Recognition of a fumarate reductase flavoprotein subunit by a minibinder

The starting design is a helical minibinder of 68 residues, set against the fumarate reductase flavoprotein subunit from Alphaproteobacteria, or possibly one domain of it.

Target: MSRISPVILSDLTSDMQNILSAVEIKMGFMPNDALLMAHKPDVMLAFGNLVQAVYDEQSEISPVLKRLIGLVTSHAAGCRYCQAHTAHAALNHDIDDAKLEALWEYETSPLYSDAERAALRLAQAAGMSPAYVSEDIFTELNSHFSNSQIVEIVATISLFGFLNKWNSVFETEIESLPKAVLDKYFPH

Starting design: GFDDDDDDRDLLRGYLAIMERYLDRHGSSNRDRVERYIERMRRARSREEARRILKEFFDEFDVEFLFF

Modelled complex:
Amino acid sequence: MSRISPVILSDLTSDMQNILSAVEIKMGFMPNDALLMAHKPDVMLAFGNLVQAVYDEQSEISPVLKRLIGLVTSHAAGCRYCQAHTAHAALNHDIDDAKLEALWEYETSPLYSDAERAALRLAQAAGMSPAYVSEDIFTELNSHFSNSQIVEIVATISLFGFLNKWNSVFETEIESLPKAVLDKYFPH
Amino acid sequence: GFDDDDDDRDLLRGYLAIMERYLDRHGSSNRDRVERYIERMRRARSREEARRILKEFFDEFDVEFLFF
């Protein structure tokens, strides 16, 4: 049970109801953090624009890698809600089961490239509190990615920084579909 | 009909706006395919059909949270 009650959909304007129904259609379930954020429609809409920019189809960073960046960031921050959502999203972008299962061996597993390791290492360091990104981490990142790609990676990390704090403060309840993924792949 | 209910009309307009915004952002690269989805949505005869069309659109174009 989250620390505040979600919106009652019928109390929202028809525009907000339609936006949330489209979110549900895309995700396959109604995300509980969106139902909390919808108490402030301007916040939800502004955040939605950020999500859209981070996951833009013209992105130079693969959809799978972005979800893994979010997952590693969220794990470092201790946010189980965001771990569940990013793992679920990675499976929806056709990550191989073996690759997802090997995530915490990303530094050594042959299923991960050196470029992927550099991005995930950054995500792990930046997601911790306090965040400390050594010069070595950033130097390795520069050897694999252009400036625009680095911005995409850091924007993904920062998006989850927002969500990790949001969902930790509200204790957002994990929905059934992402919960099943979390329990299967990252049971603790 | 489906479009006689104010709530159903608002649903159609909202889902059409999402598709139209996608078209505006991505220029002409997918115009014909996106316009076919828009035409299908204009002809939708039920909430279930409208939802199915939107899901197919999202799946075809891998749209993430394109709602504004």

Every structure and binding outcome described here is a computational prediction, not a measurement.

The binder engages through its first helix, third helix and C-terminal tail. Its Tyr15, Arg51, Leu54, Lys55 and Phe58 gather around target Ala22 and Ile25, while its Asp62 and Glu64 form salt bridges with target Lys26 and Arg67, respectively. Each candidate is made from, and compared with, the best design so far, called the parent. Residues belong to the binder unless assigned to the target.

1. Glutamine in place of Tyr22, in the first helix, leaves predicted binding about the same, and the parent stays. The hydrogen bond to target Glu57 is lost, and glutamine only grazes target Gln52. New hydrogen bonds from Arg21 and the Phe68 backbone may compensate.

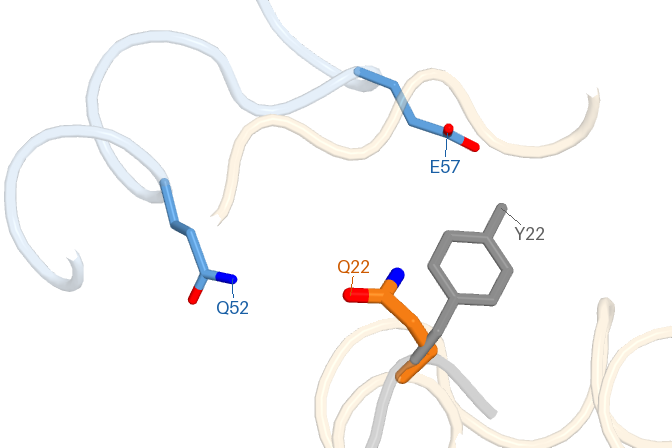
Glutamine in place of Tyr22 near target Gln52 and Glu57, with the old side chain gray, the new one orange and target residues blue. The close-ups each come from a single predicted structure, whose polar contacts are dashed; only those that persist from model to model count as bonds in the text.

2. This candidate has tyrosine in place of His26, asparagine in place of Phe58 and tyrosine in place of Leu66. It greatly underperforms in silico and is dropped. No reliable pose emerges. The two loop residues had little target contact, whereas Phe58 lay against target Ala22, Ile25 and Lys26, so losing that nonpolar ring is a plausible but unisolated cause.

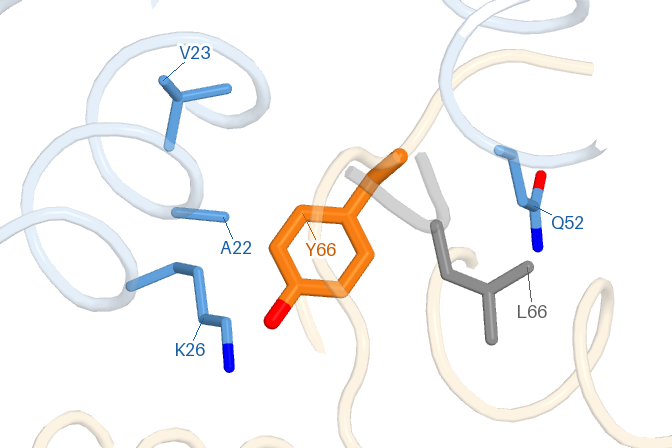
Tyrosine in place of Leu66, with target Ala22, Val23, Lys26 and Gln52.

3. With leucine in place of Lys55, tyrosine in place of Phe58 and asparagine in place of Phe61, the candidate is expected to be a far weaker binder and is discarded. Its placement is uncertain. All three mutations lie in the third helix, and the first two disturb residues resting on target Ile25, but their effects cannot be separated.

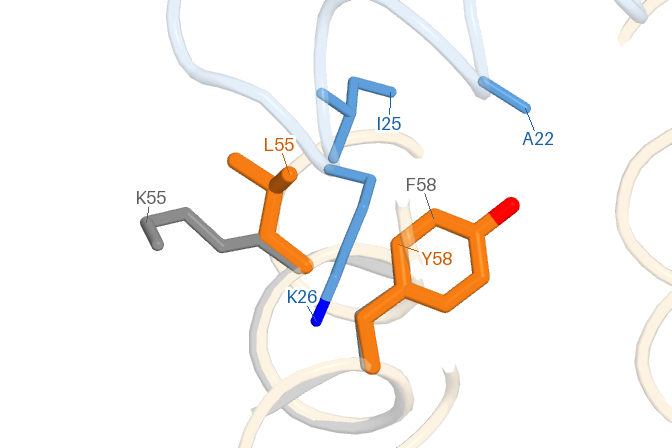
Tyrosine in place of Phe58 and leucine in place of Lys55, laid onto the parent's pose beside target Ala22, Ile25 and Lys26.

4. Tyrosine in place of the terminal Phe68 makes little difference in silico, so the parent is kept. Phenylalanine had only fleeting contacts. Tyrosine settles against target Met27, His85, Phe160 and Leu163 and hydrogen-bonds to target Asp33, yet this richer set of contacts brings no clear advantage.

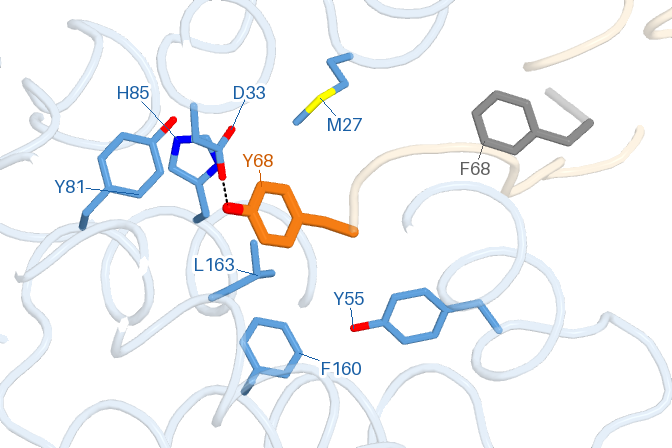
Tyrosine in place of Phe68 near target Met27, Asp33, His85 and Phe160, with the old binder laid onto the new pose.

5. Given tyrosine in place of Arg25, histidine in place of Glu64 and isoleucine in place of Phe67, the modelled interface deteriorates, and the parent stands. Position 25 loosens its hold on target Gln52, and position 67 moves from target Ile19 to Gly48. Histidine trades the salt bridge with target Arg67 for a hydrogen bond, while Asp10 and Asp62 each lose a hydrogen bond. Any of these changes could contribute.

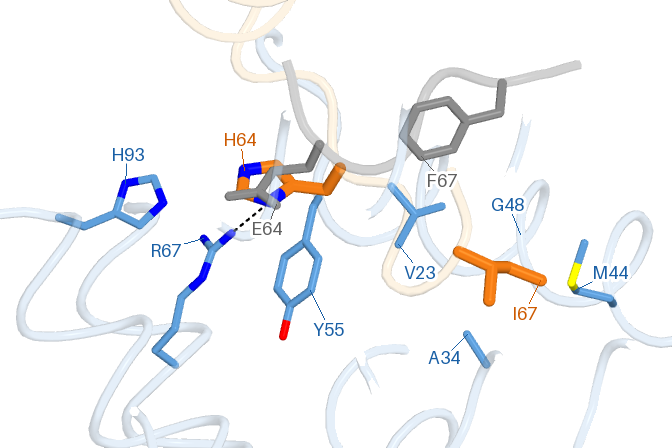
Histidine in place of Glu64 and isoleucine in place of Phe67, with target Gly48, Tyr55 and Arg67.

6. Methionine in place of Tyr15 is predicted to diminish binding and is not kept. Tyrosine both hydrogen-bonds to target Ser21 and covers target Ile25. Methionine gives up the bond and scarcely reaches the isoleucine, suggesting that this site suits a broad ring bearing a hydrogen-bond donor.

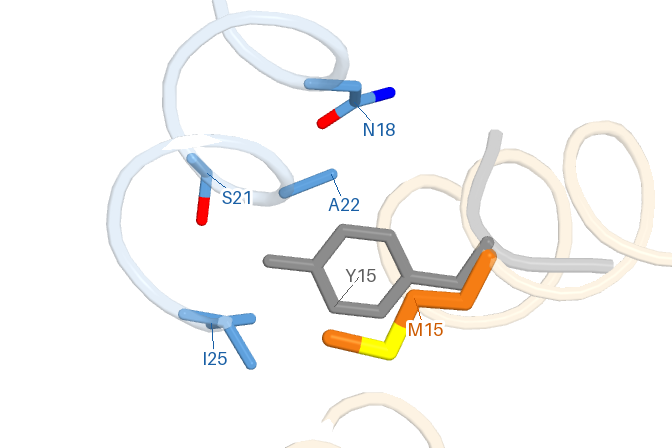
Methionine in place of Tyr15, with target Asn18, Ser21, Ala22 and Ile25.

7. Glutamine in place of Phe68 outperforms the parent in silico and is carried forward. The glutamine only brushes target Met27, Arg67 and their neighbours, so its own contacts do not explain the gain. The benefit may be indirect: Phe65 now meets target Ile19, Tyr15 reaches target Ala22, and Phe67 occupies a largely nonpolar pocket including target Val23, Ala34, Met37, Met44 and Phe47.

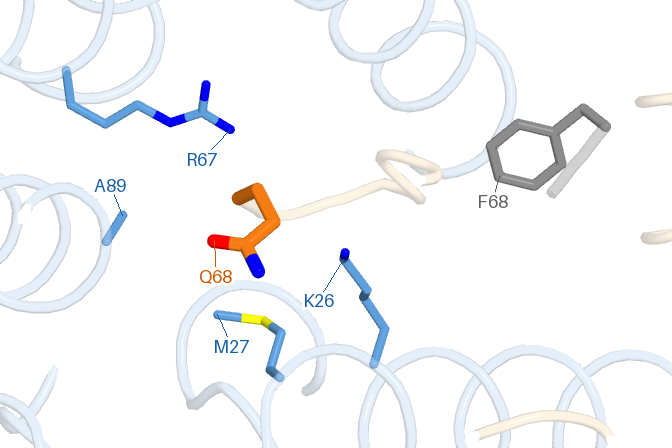
Glutamine in place of Phe68 near target Lys26, Met27, Arg67 and Ala89, with the old binder laid onto the new pose.

8. Leucine in place of Tyr15, asparagine in place of Tyr22 and tryptophan in place of Leu66 are together predicted to diminish binding sharply, and none is retained. The model finds no dependable arrangement. The tyrosines had hydrogen-bonded to target Ser21 and Glu57, and Leu66 had nestled against target Val23 and Gly48. Losing the ring at position 15 may contribute, as in candidate 6.

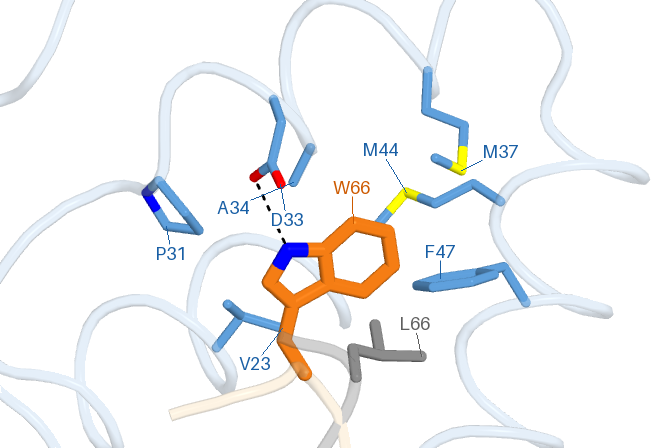
Tryptophan in place of Leu66, with target Val23, Pro31, Met37 and Phe47.

9. The candidate with glutamine in place of Phe67 is expected to be a weaker binder, so the parent remains. Glutamine leaves the pocket that the ring filled and makes only glancing contact with target Met27 and Val51. A polar amide is probably a poor match for those nonpolar walls.

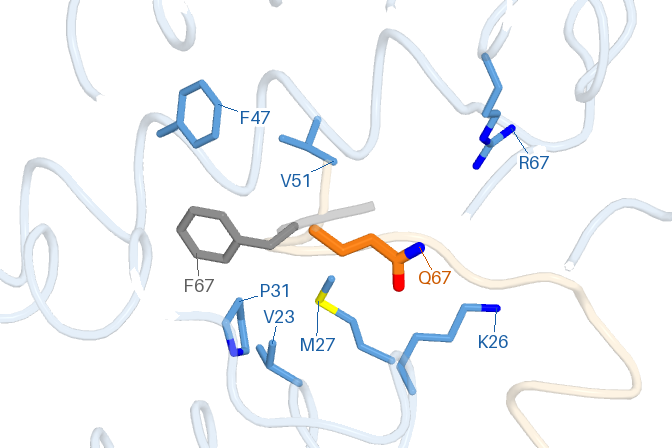
Glutamine in place of Phe67, with target Val23, Met27, Phe47 and Val51.

10. Histidine in place of Phe67 underperforms in silico and is set aside. It keeps no consistent contact with the target. Although aromatic, histidine is smaller and more polar than phenylalanine, which suggests that a ring alone is not enough.

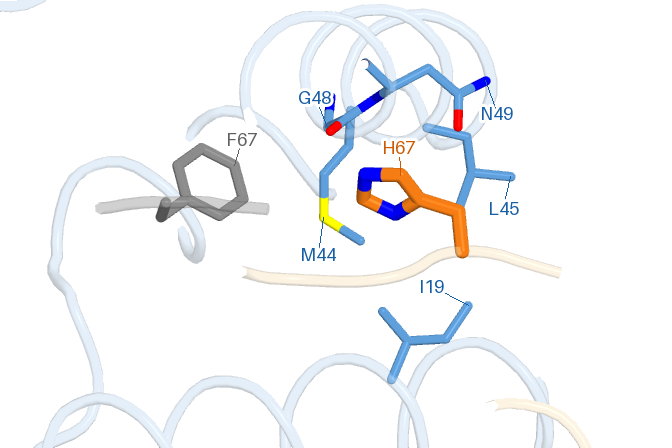
Histidine in place of Phe67 near target Ile19, Met44 and Gly48, with the old binder laid onto the new pose.

11. With tryptophan in place of Arg51, in the third helix, the modelled interface deteriorates severely, and arginine stays. The arginine had lain against target Ile25, whereas the mutant has no trustworthy pose. A rigid indole may not fit where a slender, flexible chain does, though no contacts confirm this.

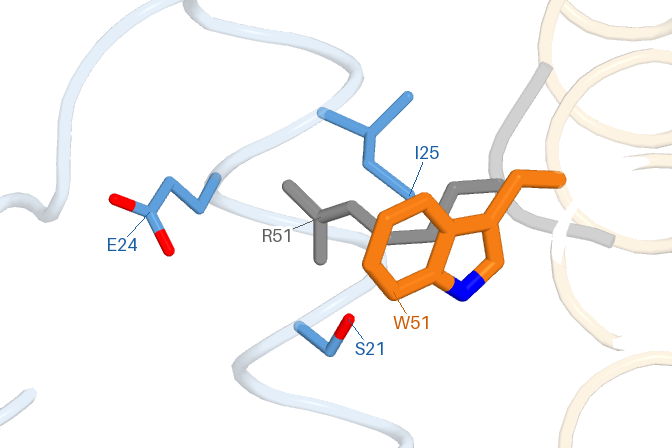
Tryptophan in place of Arg51, with target Ser21, Glu24 and Ile25.

12. Valine in place of Tyr15, tryptophan in place of Lys55 and tryptophan in place of Gln68 yield a candidate expected to be a much weaker binder, and the parent is unchanged. It cannot be placed with confidence. The first two mutations alter residues covering target Ile25, and the third adds bulk to a lightly engaged terminus. No single one can be blamed.

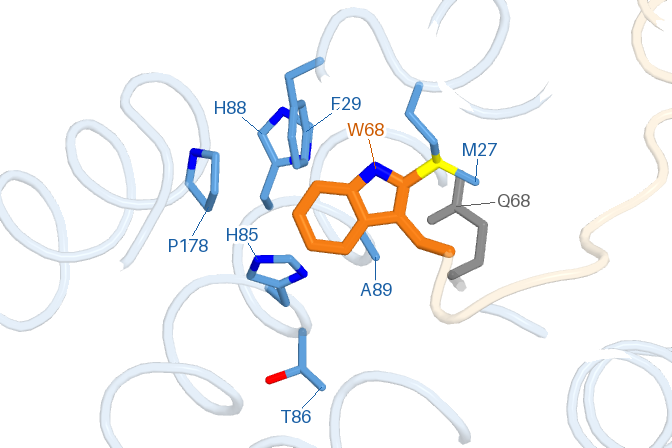
Tryptophan in place of Gln68, with target Met27, Phe29, His85 and Ala89.

13. Methionine in place of Phe67 is predicted to diminish binding and is passed over. The pocket contacts give way to a light touch on target Val51. Since methionine is nonpolar, shape and rigidity appear to matter here as well as hydrophobicity.

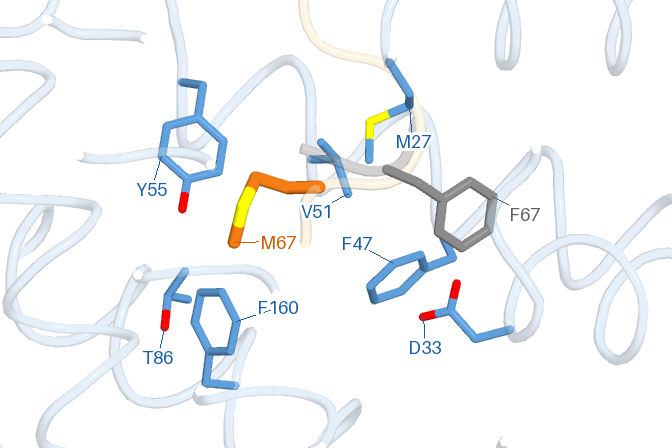
Methionine in place of Phe67, with target Met27, Phe47, Val51 and Tyr55.

14. With valine in place of Gly14, in the first helix, the modelled interface improves, and this candidate becomes the parent. Glycine made no lasting contact, while valine fits against target Asp15, Asn18 and Ile19, probably filling a gap between the helices. Elsewhere, Glu64 gains a backbone hydrogen bond to target Gln52, and Asp10 loses one to target Asn18.

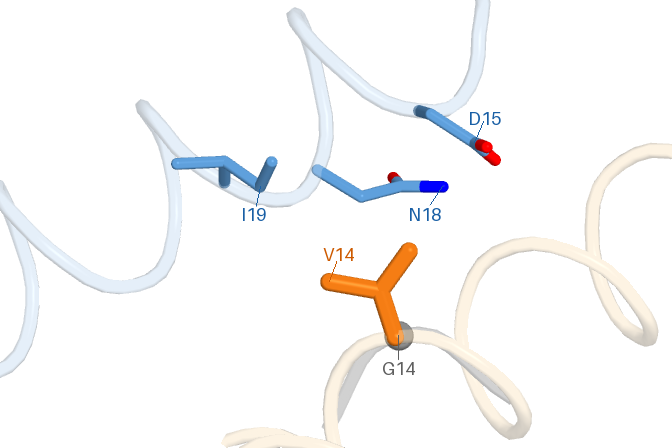
Valine in place of Gly14, with target Asp15, Asn18 and Ile19.

15. Asparagine in place of His26 performs on a par with the parent in silico and is not adopted. A hydrogen bond to target Asp56 gives way to faint contact with the target's Asp56 to Gln58 loop. The bond apparently adds little, perhaps because water can replace it.

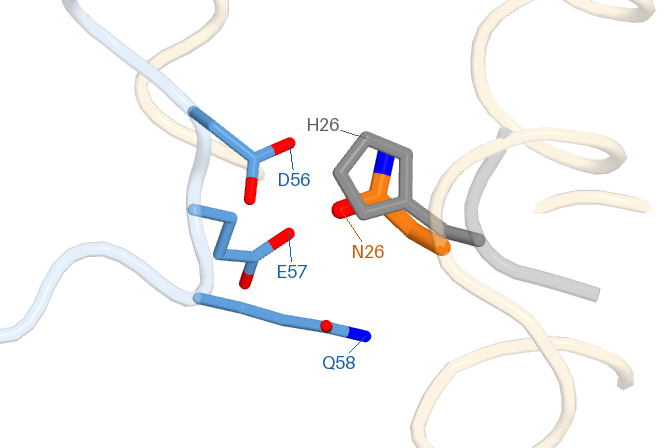
Asparagine in place of His26, with target Asp56, Glu57 and Gln58.

16. Predicted binding holds level with asparagine in place of Arg21, and the parent is retained. The shorter side chain loses the hydrogen bond to target Asn49, and the salt bridge between Arg25 and target Asp56 also disappears. Both links seem dispensable.

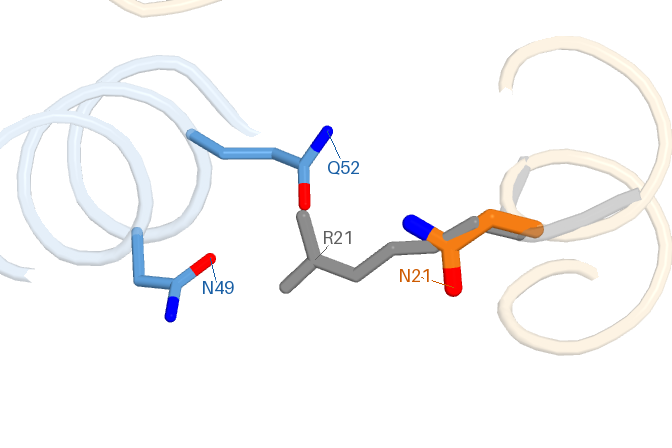
Asparagine in place of Arg21, with target Asn49 and Gln52.

17. The combination of tryptophan in place of Tyr15, leucine in place of Phe58 and proline in place of Phe67 is predicted to boost binding and becomes the parent. Tryptophan still covers target Ile25 and now hydrogen-bonds to the backbone of target Asn18. Leucine engages target Lys26 through packing and a backbone hydrogen bond. Proline keeps contact with target Phe47 but shifts to a patch including target Val51, Tyr55, Leu159, Phe160 and Leu163, where its rigid, nonpolar ring may steady the tail. The gain cannot be assigned to any one mutation.

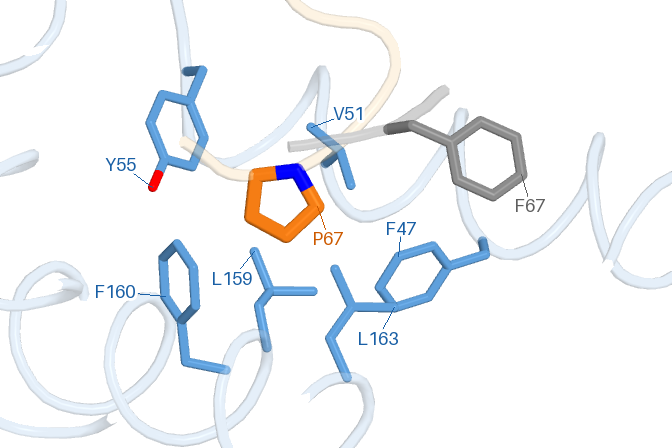
Proline in place of Phe67 near target Phe47, Val51, Tyr55, Leu159, Phe160 and Leu163, with the old binder laid onto the new pose.

The best design overall is candidate 17, which carries Val14, Trp15, Leu58, Pro67 and Gln68. It has a confidently modelled interface and is expected to be a far stronger binder than the starting design.

Final design: GFDDDDDDRDLLRVWLAIMERYLDRHGSSNRDRVERYIERMRRARSREEARRILKEFLDEFDVEFLPQ

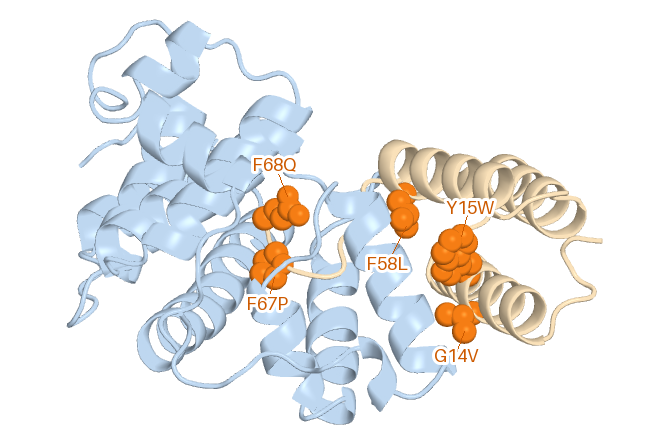
The final complex, with the target pale blue, the binder pale orange and side chains that differ from the start as orange spheres.

The predictions favor a binder that closely covers the target helix from Asp15 to Lys26. This means a compact nonpolar side chain such as valine at position 14, a hydrogen-bonding aromatic at 15, and the long chains of Arg51 and Lys55 with Leu54 around target Ile25. Position 58 is phenylalanine or leucine in every confidently placed design. In the tail, the models favor a nonpolar ring at 67, either phenylalanine or, alongside Trp15 and Leu58, proline, followed by glutamine at 68. Acidic residues at 59, 62 and 64 complement the target's Lys26 and Arg67, although none was tested alone.

Individual polar contacts from positions 21, 22 and 26 appear expendable. The predictions argue against methionine at 15, tryptophan at 51, and glutamine, histidine or methionine at 67. They also counsel caution with simultaneous changes around target Ile25, which often leave the binder without a convincing pose.